Researcher: The target is FAD synthase: MPSKKKVVLTFGTFDILHPGHISYLRQARALGSRLVVGIATDKNAEKERGRKPLFSQEQRREIVASLSFVDEAIVGFEDDKIKMVERVKPGIVALGYDQKPSDKELAAEFERRGIKAKIVRLAPYSPEEYKSSRIREKIAGAK

The starting design is a 65-residue minibinder: MKYKYNPDSPESREYVKAIIKLTAKYDKGEIDAEEFFEEHYKIISSLKDPDLKKMALKLLEKGKQ

Predicted structure:
């Protein structure tokens, strides 16, 4: 059951926003009463993708913040993604179906740091087309 | 930005596939940023759903500012 009083924190690069991102963010918002979105830094996005994002982290933050169902968008930390969870203190951390780290890894880190947030996985927009940064590798590479 | 279109329509899904493929070309170094935006505008111009087209264009133009 979604908590109407819980802050939801979700993460992503959101380089070129499209309907899949909108579906993802709306699912996250529906889990609680306030949605905070962590925006990957340019450095971390480039490390993950192999190339610099088309939009800077501030541009990406501004676009996501402009969505009516997003309450806040914050550029993340380069060295420790869990720092955002500690700063926001959400009741729920919402992640994409195959977004890293795994639930086991994340739960272990939450326990180590005394974080009590619930982890929720969101439905893919399309099994073949989900995720803004690596969907083609996931779909094509699975062959 | 107010959201008023159906993100789950068949055309929305095809648009997403096209953008993901185009972004993959950029990530591989097959096209540069200028080529990416030129092709992206062409994809948007071919969209028939006016609400999808309007949303896609606004998001792209806002990011370039």
């Amino acid at each position: 059951m979604p908590s109407k009083k819980k802050v939801v924190l979700t993460f992503g690069t959101f380089d070129i926003l499209h309907p899949g991102h909108i579906s993802y963010l709306r699912q996250a918002r529906a889990l609680g009463s306030r949605l905070v979105v962590g925006i990957a830094t340019d450095k971390n996005a480039e490390k993950e993708r192999g190339r610099k994002p088309l939009f800077s982290q501030e541009q990406r933050r501004e676009i996501v913040a402009s969505l009516s169902f997003v309450d806040e968008a914050i550029v993340g930390f380069e060295d420790d993604k869990i720092k955002m969870v500690e700063r926001v203190k959400p009741g729920i951390v919402a992640l994409g179906y195959d977004q890293k780290p795994s639930d086991k890894e994340l739960a272990a880190e939450f326990e180590r740091r005394g974080i009590k947030a619930k982890i929720v996985r969101l439905a893919p927009y399309s099994p073949e087309e989900y995720k803004s940064s690596r969907i083609r590798e996931k779909i094509a590479g699975a062959k | 930005m107010k959201y008023k279109y159906n993100p789950d329509s068949p055309e929305s899904r095809e648009y997403v596939k096209a953008i993901i493929k185009l972004t993959a070309k950029y990530d591989k170094g097959e096209i540069d940023a200028e080529e990416f935006f030129e092709e992206h505008y062409k994809i948007i111009s071919s969209l028939k759903d006016p609400d999808l087209k309007k949303m896609a264009l606004k998001l792209l133009e806002k990011g370039k500012q």

How does it sit?

Modeller: Every structure and outcome here is a computed prediction, with no lab measurement behind it. The binder's opening loop and early helix 1 gather around target Pro19 and Tyr125, while the far end of that helix reaches target Arg49 and Arg51. Helix 2 rests on target Ile16, Leu54 and Phe55, and helix 3 runs past target Leu17, Phe55, Gln59 and Ile63.

Researcher: Can the Gly29Pro candidate be expected to out-bind this baseline?

Modeller: No, the prediction is a tie. Glycine in this binder loop only grazes target Arg51. Proline rests against it, to no evident benefit.

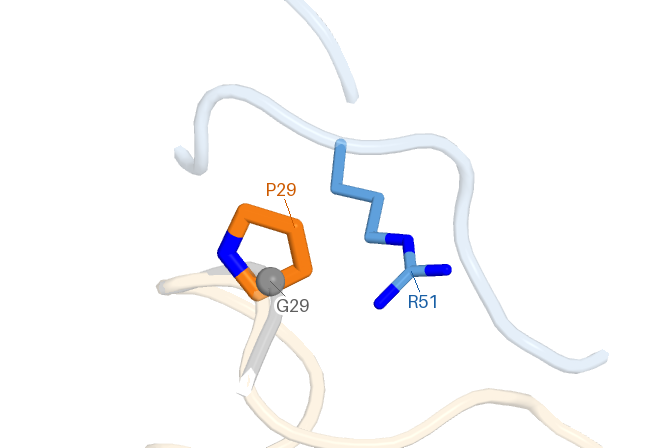
Gly29Pro beside target Arg51, with the old side chain gray, the new one orange and target residues blue. In every panel, a dashed line is a polar contact in that particular model; only those that persist from model to model count as bonds in the text.

Researcher: Predict which way Gly63Leu shifts affinity.

Modeller: Downward; predicted affinity drops sharply. Binder Gly63, in helix 3, hydrogen-bonds through its backbone to target Gln59. With leucine the binder cannot be placed reliably, perhaps because such a close approach leaves no room for bulk.

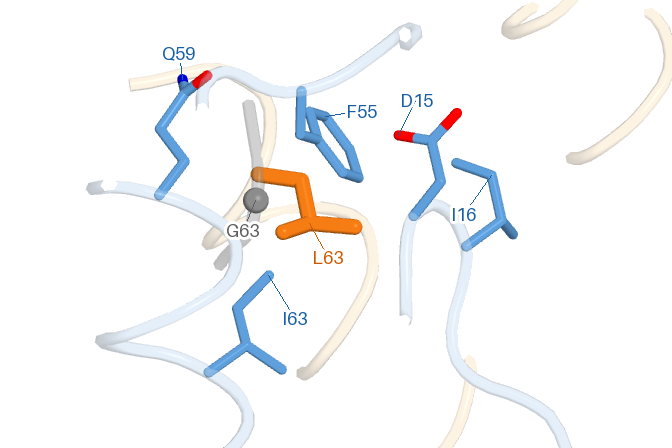
Gly63Leu overlaid on the baseline pose, near target Phe55, Gln59 and Ile63.

Researcher: Is predicted binding gained or reduced with Asp8Leu and Leu59Val?

Modeller: Greatly reduced. The binder's loop residue Asp8 only brushes target Ser23 and Tyr125, while its Leu59, in helix 3, lies against target Leu17. No dependable arrangement emerges for the candidate, and the two effects cannot be separated.

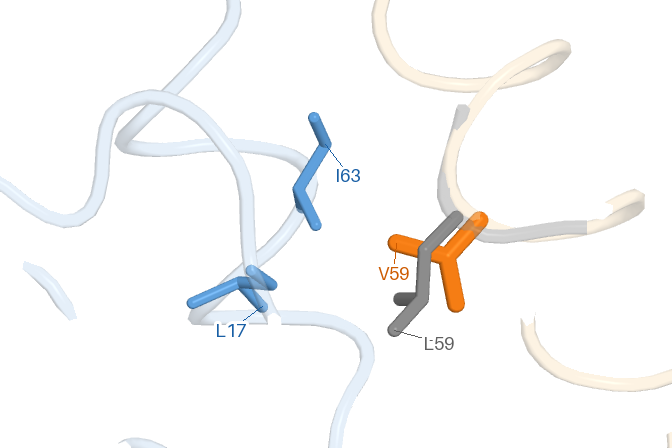
Leu59Val overlaid on the baseline pose, near target Leu17 and Ile63.

Researcher: Describe how Tyr5Phe is predicted to bind compared with the baseline.

Modeller: It is modelled to bind more tightly, and becomes the baseline. Either ring in this binder loop lies against target Pro19. Shedding the hydroxyl may suit that nonpolar spot, though the contacts show no difference.

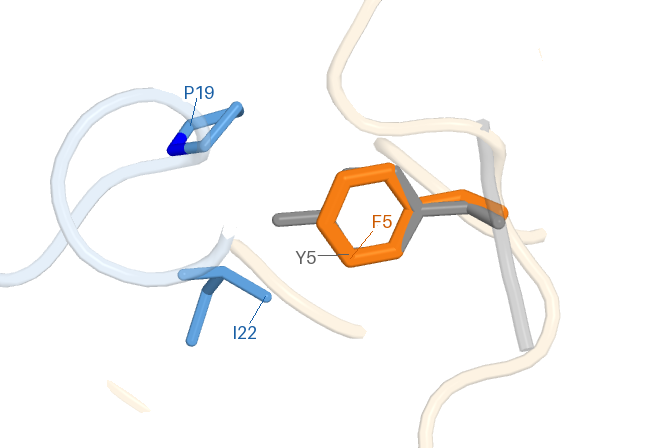
Tyr5Phe beside target Pro19 and Ile22.

Researcher: Does Arg13Lys hold on more tightly?

Modeller: Seemingly not; its predicted grip stays similar. In helix 1, lysine still leans on target Tyr125 but loses arginine's hydrogen bond to that residue's backbone. A new bond from binder Asp8 to target Ser23 may compensate.

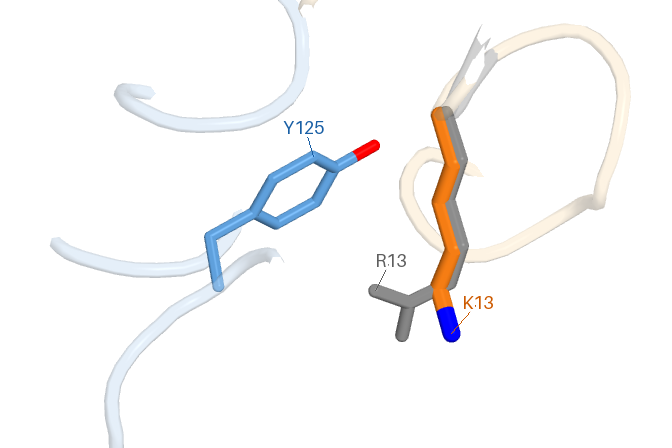
Arg13Lys beside target Tyr125.

Researcher: Up, down or flat: computed binding after Arg13Phe and Leu57Lys?

Modeller: Far down. Phenylalanine touches target Tyr125, Pro127 and Tyr130 but gives up the backbone hydrogen bond, and binder Leu60 leaves target Phe55. Binder position 57 has no lasting target contact either way, though a charge there might unsettle helix 3. Either mutation could be responsible.

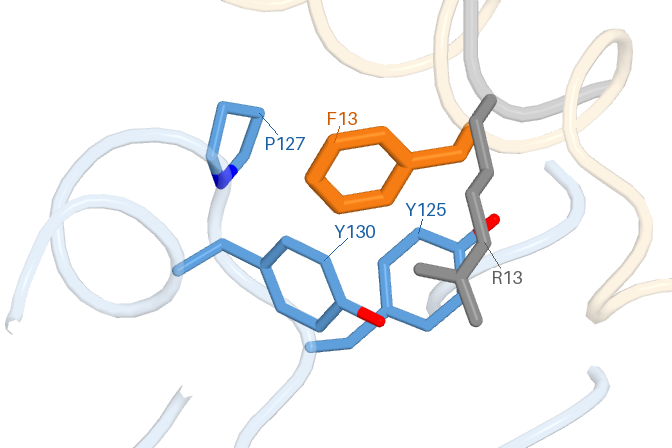
Arg13Phe beside target Tyr125, Pro127 and Tyr130.

Researcher: Can Gly63Val out-bind the baseline?

Modeller: No, it is predicted to fall far short. Valine reaches target Phe55, but the backbone bond to target Gln59 disappears, and binder Leu60 and Lys64 both come off that ring. The branched side chain probably props helix 3 away.

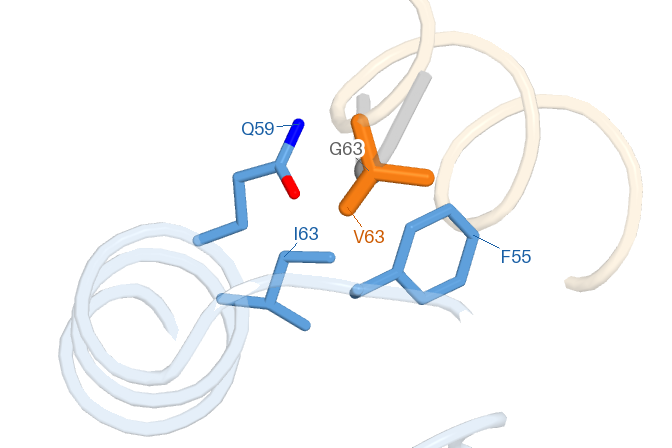
Gly63Val beside target Phe55, Gln59 and Ile63.

Researcher: In which direction should Phe5Gln move affinity?

Modeller: Neither; predicted affinity is about unchanged, so phenylalanine stays. Glutamine finds no steady partner, and binder positions 5, 7 and 12 stop packing against target Pro19. However, binder Ser12 now hydrogen-bonds to target Tyr125 and binder Leu60 meets target Ile16. That rearrangement seems to make the ring dispensable.

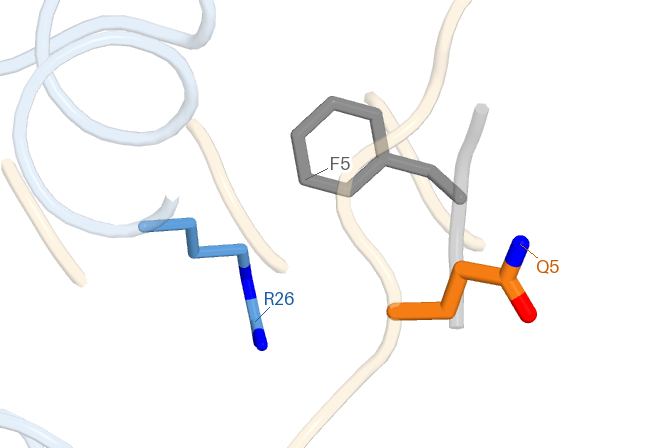
Phe5Gln near target Arg26, with the old binder overlaid on the new pose.

Researcher: Is modelled binding gained or reduced with Asp27Glu?

Modeller: Reduced. Both acids, at the end of helix 1, touch target Arg49 and form a salt bridge with it, but binder Leu60 loses target Phe55. Fitting in glutamate's extra carbon may shift the binder, so length appears to matter even when charge is kept.

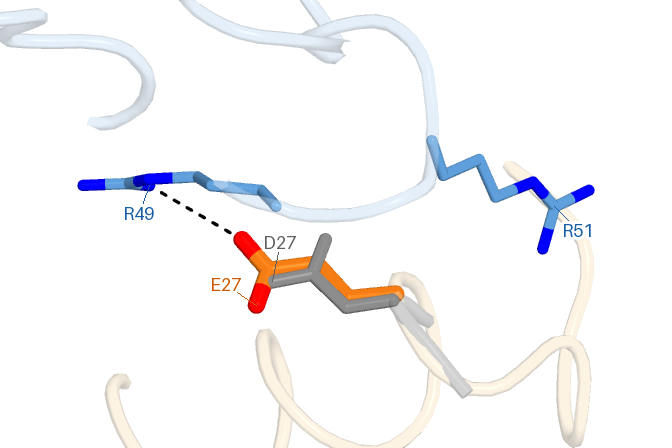
Asp27Glu beside target Arg49 and Arg51.

Researcher: How does a candidate with Tyr26Asp and Asp27Trp compare with the baseline?

Modeller: It is predicted to bind far more weakly. Binder Tyr26, in helix 1, lies against target Arg51 and Leu54 and hydrogen-bonds to target Arg51 and Lys52. The pair removes both that ring and the charge partnering target Arg49, and no trustworthy placement remains.

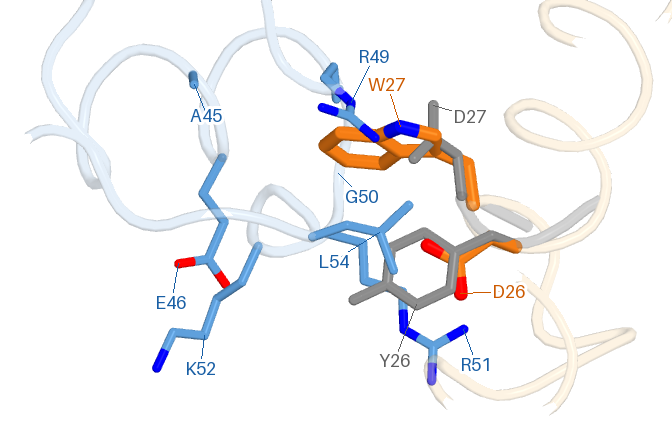
Tyr26Asp and Asp27Trp overlaid on the baseline pose, near target Arg49, Arg51, Lys52 and Leu54.

Researcher: Does Tyr26Phe with Leu60Ala hold the target more tightly?

Modeller: Seemingly not; its modelled grip loosens. Phenylalanine keeps the contacts with target Arg51 and Leu54 but has no hydroxyl for the backbone of target Lys52. In helix 3, alanine scarcely reaches target Phe55, where leucine rested. Either loss could matter.

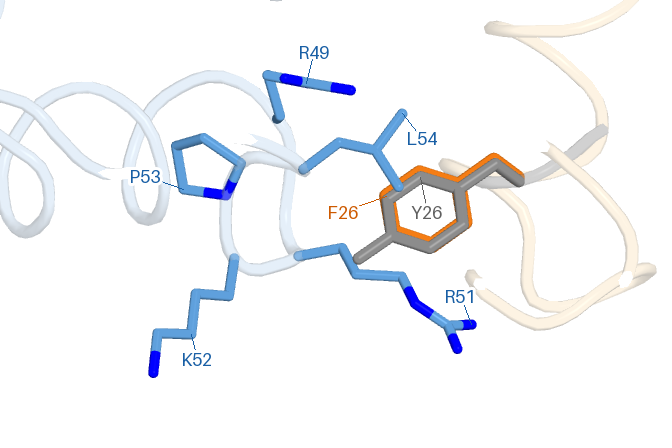
Tyr26Phe beside target Arg51, Lys52 and Leu54.

Researcher: Is predicted binding up, down or flat after Phe36Tyr and Gly63Ala?

Modeller: Down. In helix 2, tyrosine covers target Ile16 and Leu54 as phenylalanine does. Alanine keeps the bond to target Gln59 and adds contact with target Phe55 and Ile63, while binder Leu60 moves from target Phe55 to Ile16. Crowding by alanine is plausible, but this pair cannot establish it.

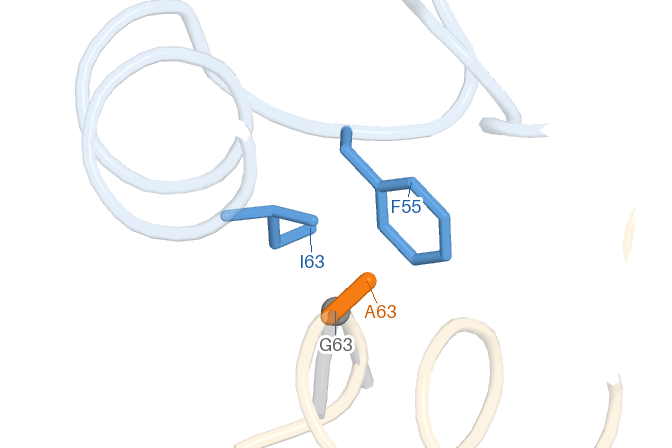
Gly63Ala beside target Phe55 and Ile63.

Researcher: Can Arg13Gln with Phe36Tyr out-bind the baseline?

Modeller: No, they are predicted to tie. Glutamine stays against target Tyr125 without arginine's hydrogen bond, and tyrosine keeps target Ile16 and Leu54. Binder Leu60 again trades target Phe55 for Ile16, so that shift need not be costly. This points toward alanine as the previous candidate's problem.

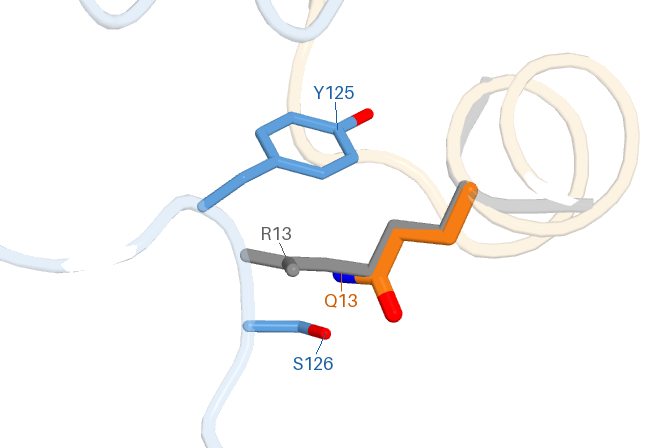
Arg13Gln beside target Tyr125 and Ser126.

Researcher: Predict how Asp8Glu and Asp27Phe shift affinity.

Modeller: Steeply downward, by the prediction. Binder Asp8 hardly meets the target, whereas binder Asp27 pairs with target Arg49, and the candidate has no reliable docking. I suspect the missing salt bridge, though neither mutation is isolated.

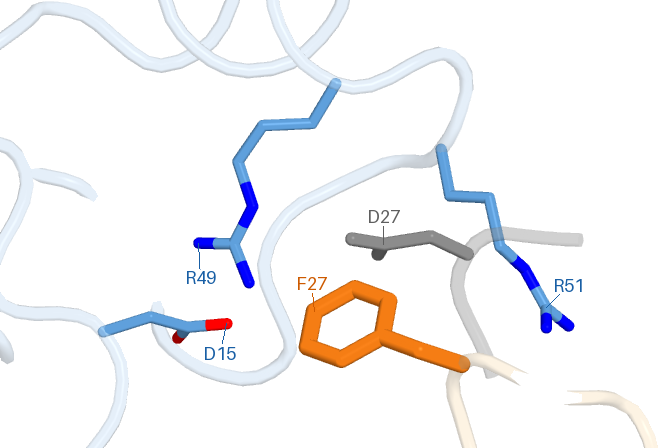
Asp27Phe near target Asp15, Arg49 and Arg51.

Researcher: Is computed binding gained or reduced with Val16Ala?

Modeller: Gained, and this becomes the baseline. Valine in helix 1 touches target His18, Pro19 and Tyr125, and alanine keeps His18 and Tyr125. Although binder Leu60 leaves target Phe55, binder Ile19 and Ile20 now reach target His18, and binder Lys17 meets target Glu128. The smaller side chain probably lets the helix settle closer.

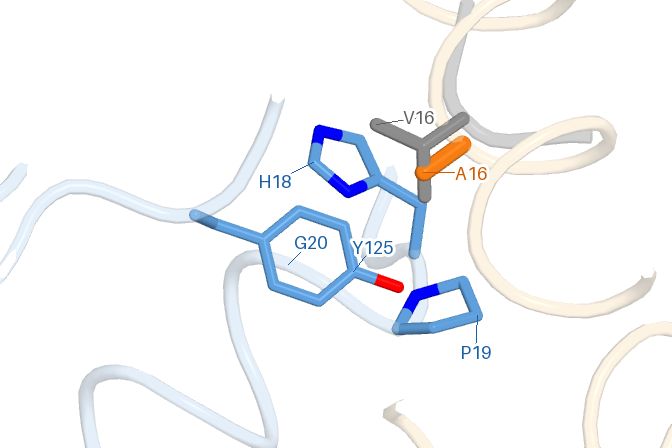
Val16Ala beside target His18, Pro19 and Tyr125.

Researcher: Describe how Ser12Met compares with that baseline.

Modeller: It is expected to bind much more weakly. The small serine in helix 1 sits against target Pro19. Methionine yields no convincing pose, possibly because its long side chain cannot fit there.

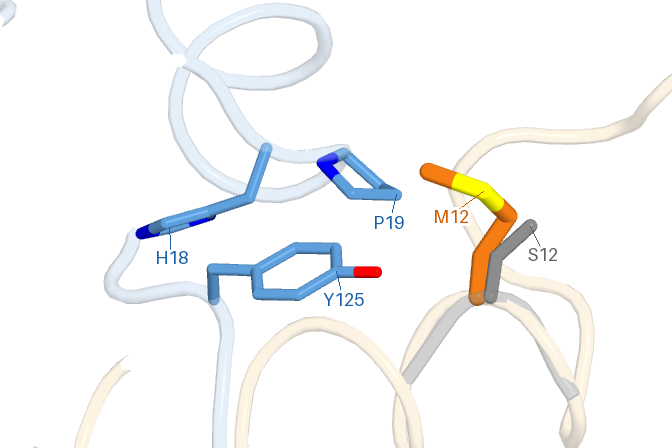
Ser12Met overlaid on the baseline pose, near target His18, Pro19 and Tyr125.

Researcher: Do Ile19Pro and Phe37Val give a tighter hold?

Modeller: Seemingly not; the predicted grip loosens greatly. In helix 1, proline keeps isoleucine's contact with target His18 but loses target Ile16, and it may distort the helix. In helix 2, valine loses phenylalanine's contacts with target Ile16, Leu54 and Phe55.

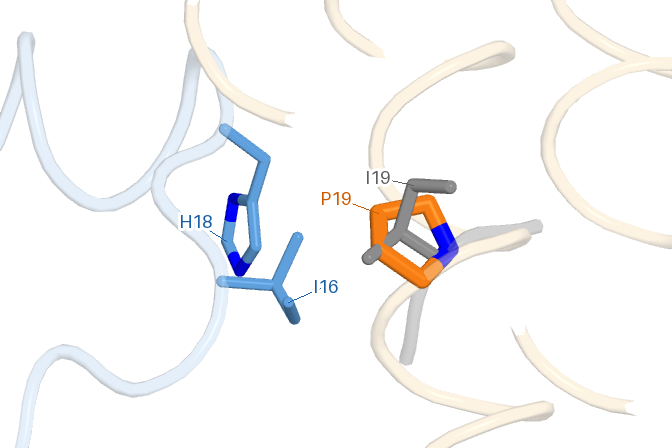
Ile19Pro beside target Ile16 and His18.

Researcher: Up, down or flat: predicted binding after Phe37Val alone?

Modeller: Down. Valine seems too short for the hydrophobic patch the ring covers. Binder Lys17 also loses target Glu128, and binder Lys64 loses target Phe55. The drop is smaller than with the pair, suggesting proline adds its own cost.

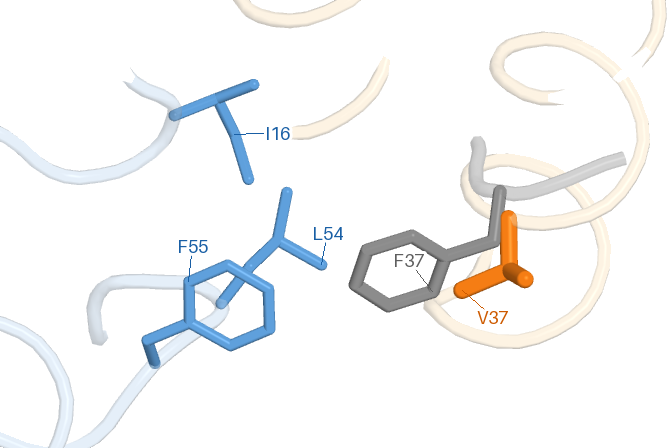
Phe37Val beside target Ile16, Leu54 and Phe55.

Researcher: Can Tyr3Phe with Lys58Asp out-bind the baseline?

Modeller: Yes, it is predicted to, and both are kept. In the opening loop, tyrosine touches target Ile22 and Phe69, whereas phenylalanine touches target Ile22 and Leu67 and bonds through its backbone to target Arg26. Binder Pro7 and Lys62 give up some packing. Position 58, in helix 3, has no steady target contact before or after, but its charge reversal could still contribute.

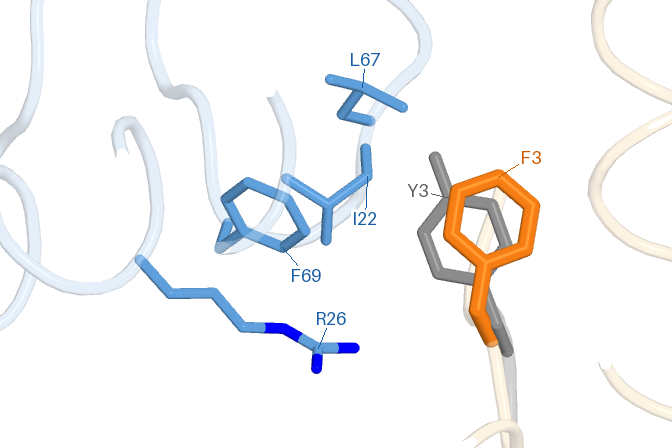
Tyr3Phe beside target Ile22, Arg26, Leu67 and Phe69.

Researcher: Which design ranks best overall?

Modeller: The one carrying Tyr3Phe, Tyr5Phe, Val16Ala and Lys58Asp. It ranks far above the start, with a confidently predicted interface: MKFKFNPDSPESREYAKAIIKLTAKYDKGEIDAEEFFEEHYKIISSLKDPDLKKMALDLLEKGKQ

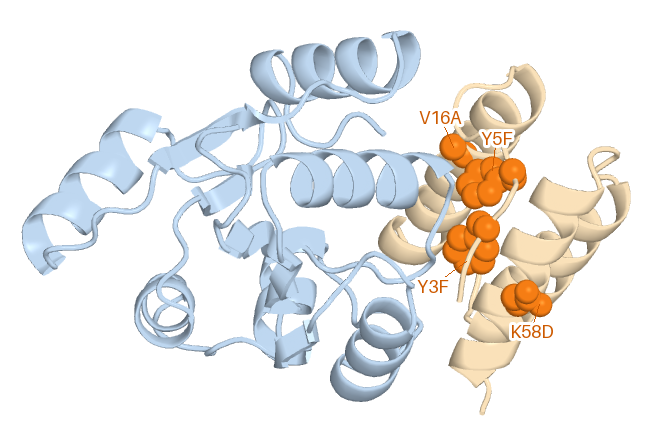
The final complex, with the target pale blue, the binder pale orange and side chains differing from the start as orange spheres.

Researcher: What does this target want from a binder?

Modeller: The predictions favor small binder residues where the helices come close: Ser12 and Ala16 by target Pro19, and Gly63 by target Gln59. They favor binder Phe37 and an aromatic ring at 36 over the patch of target Ile16, Leu54 and Phe55, with binder Ile19 alongside. At the charged edge, they favor binder Asp27 for target Arg49, and probably Tyr26 for its ring and its bond to target Lys52.

Phenylalanine suits binder positions 3 and 5, although glutamine does about as well at 5, and position 13 tolerates arginine, lysine or glutamine. The predictions argue against bulk at binder positions 12 and 63, proline at 19, shrinking Phe37, and lengthening or removing the acid at 27.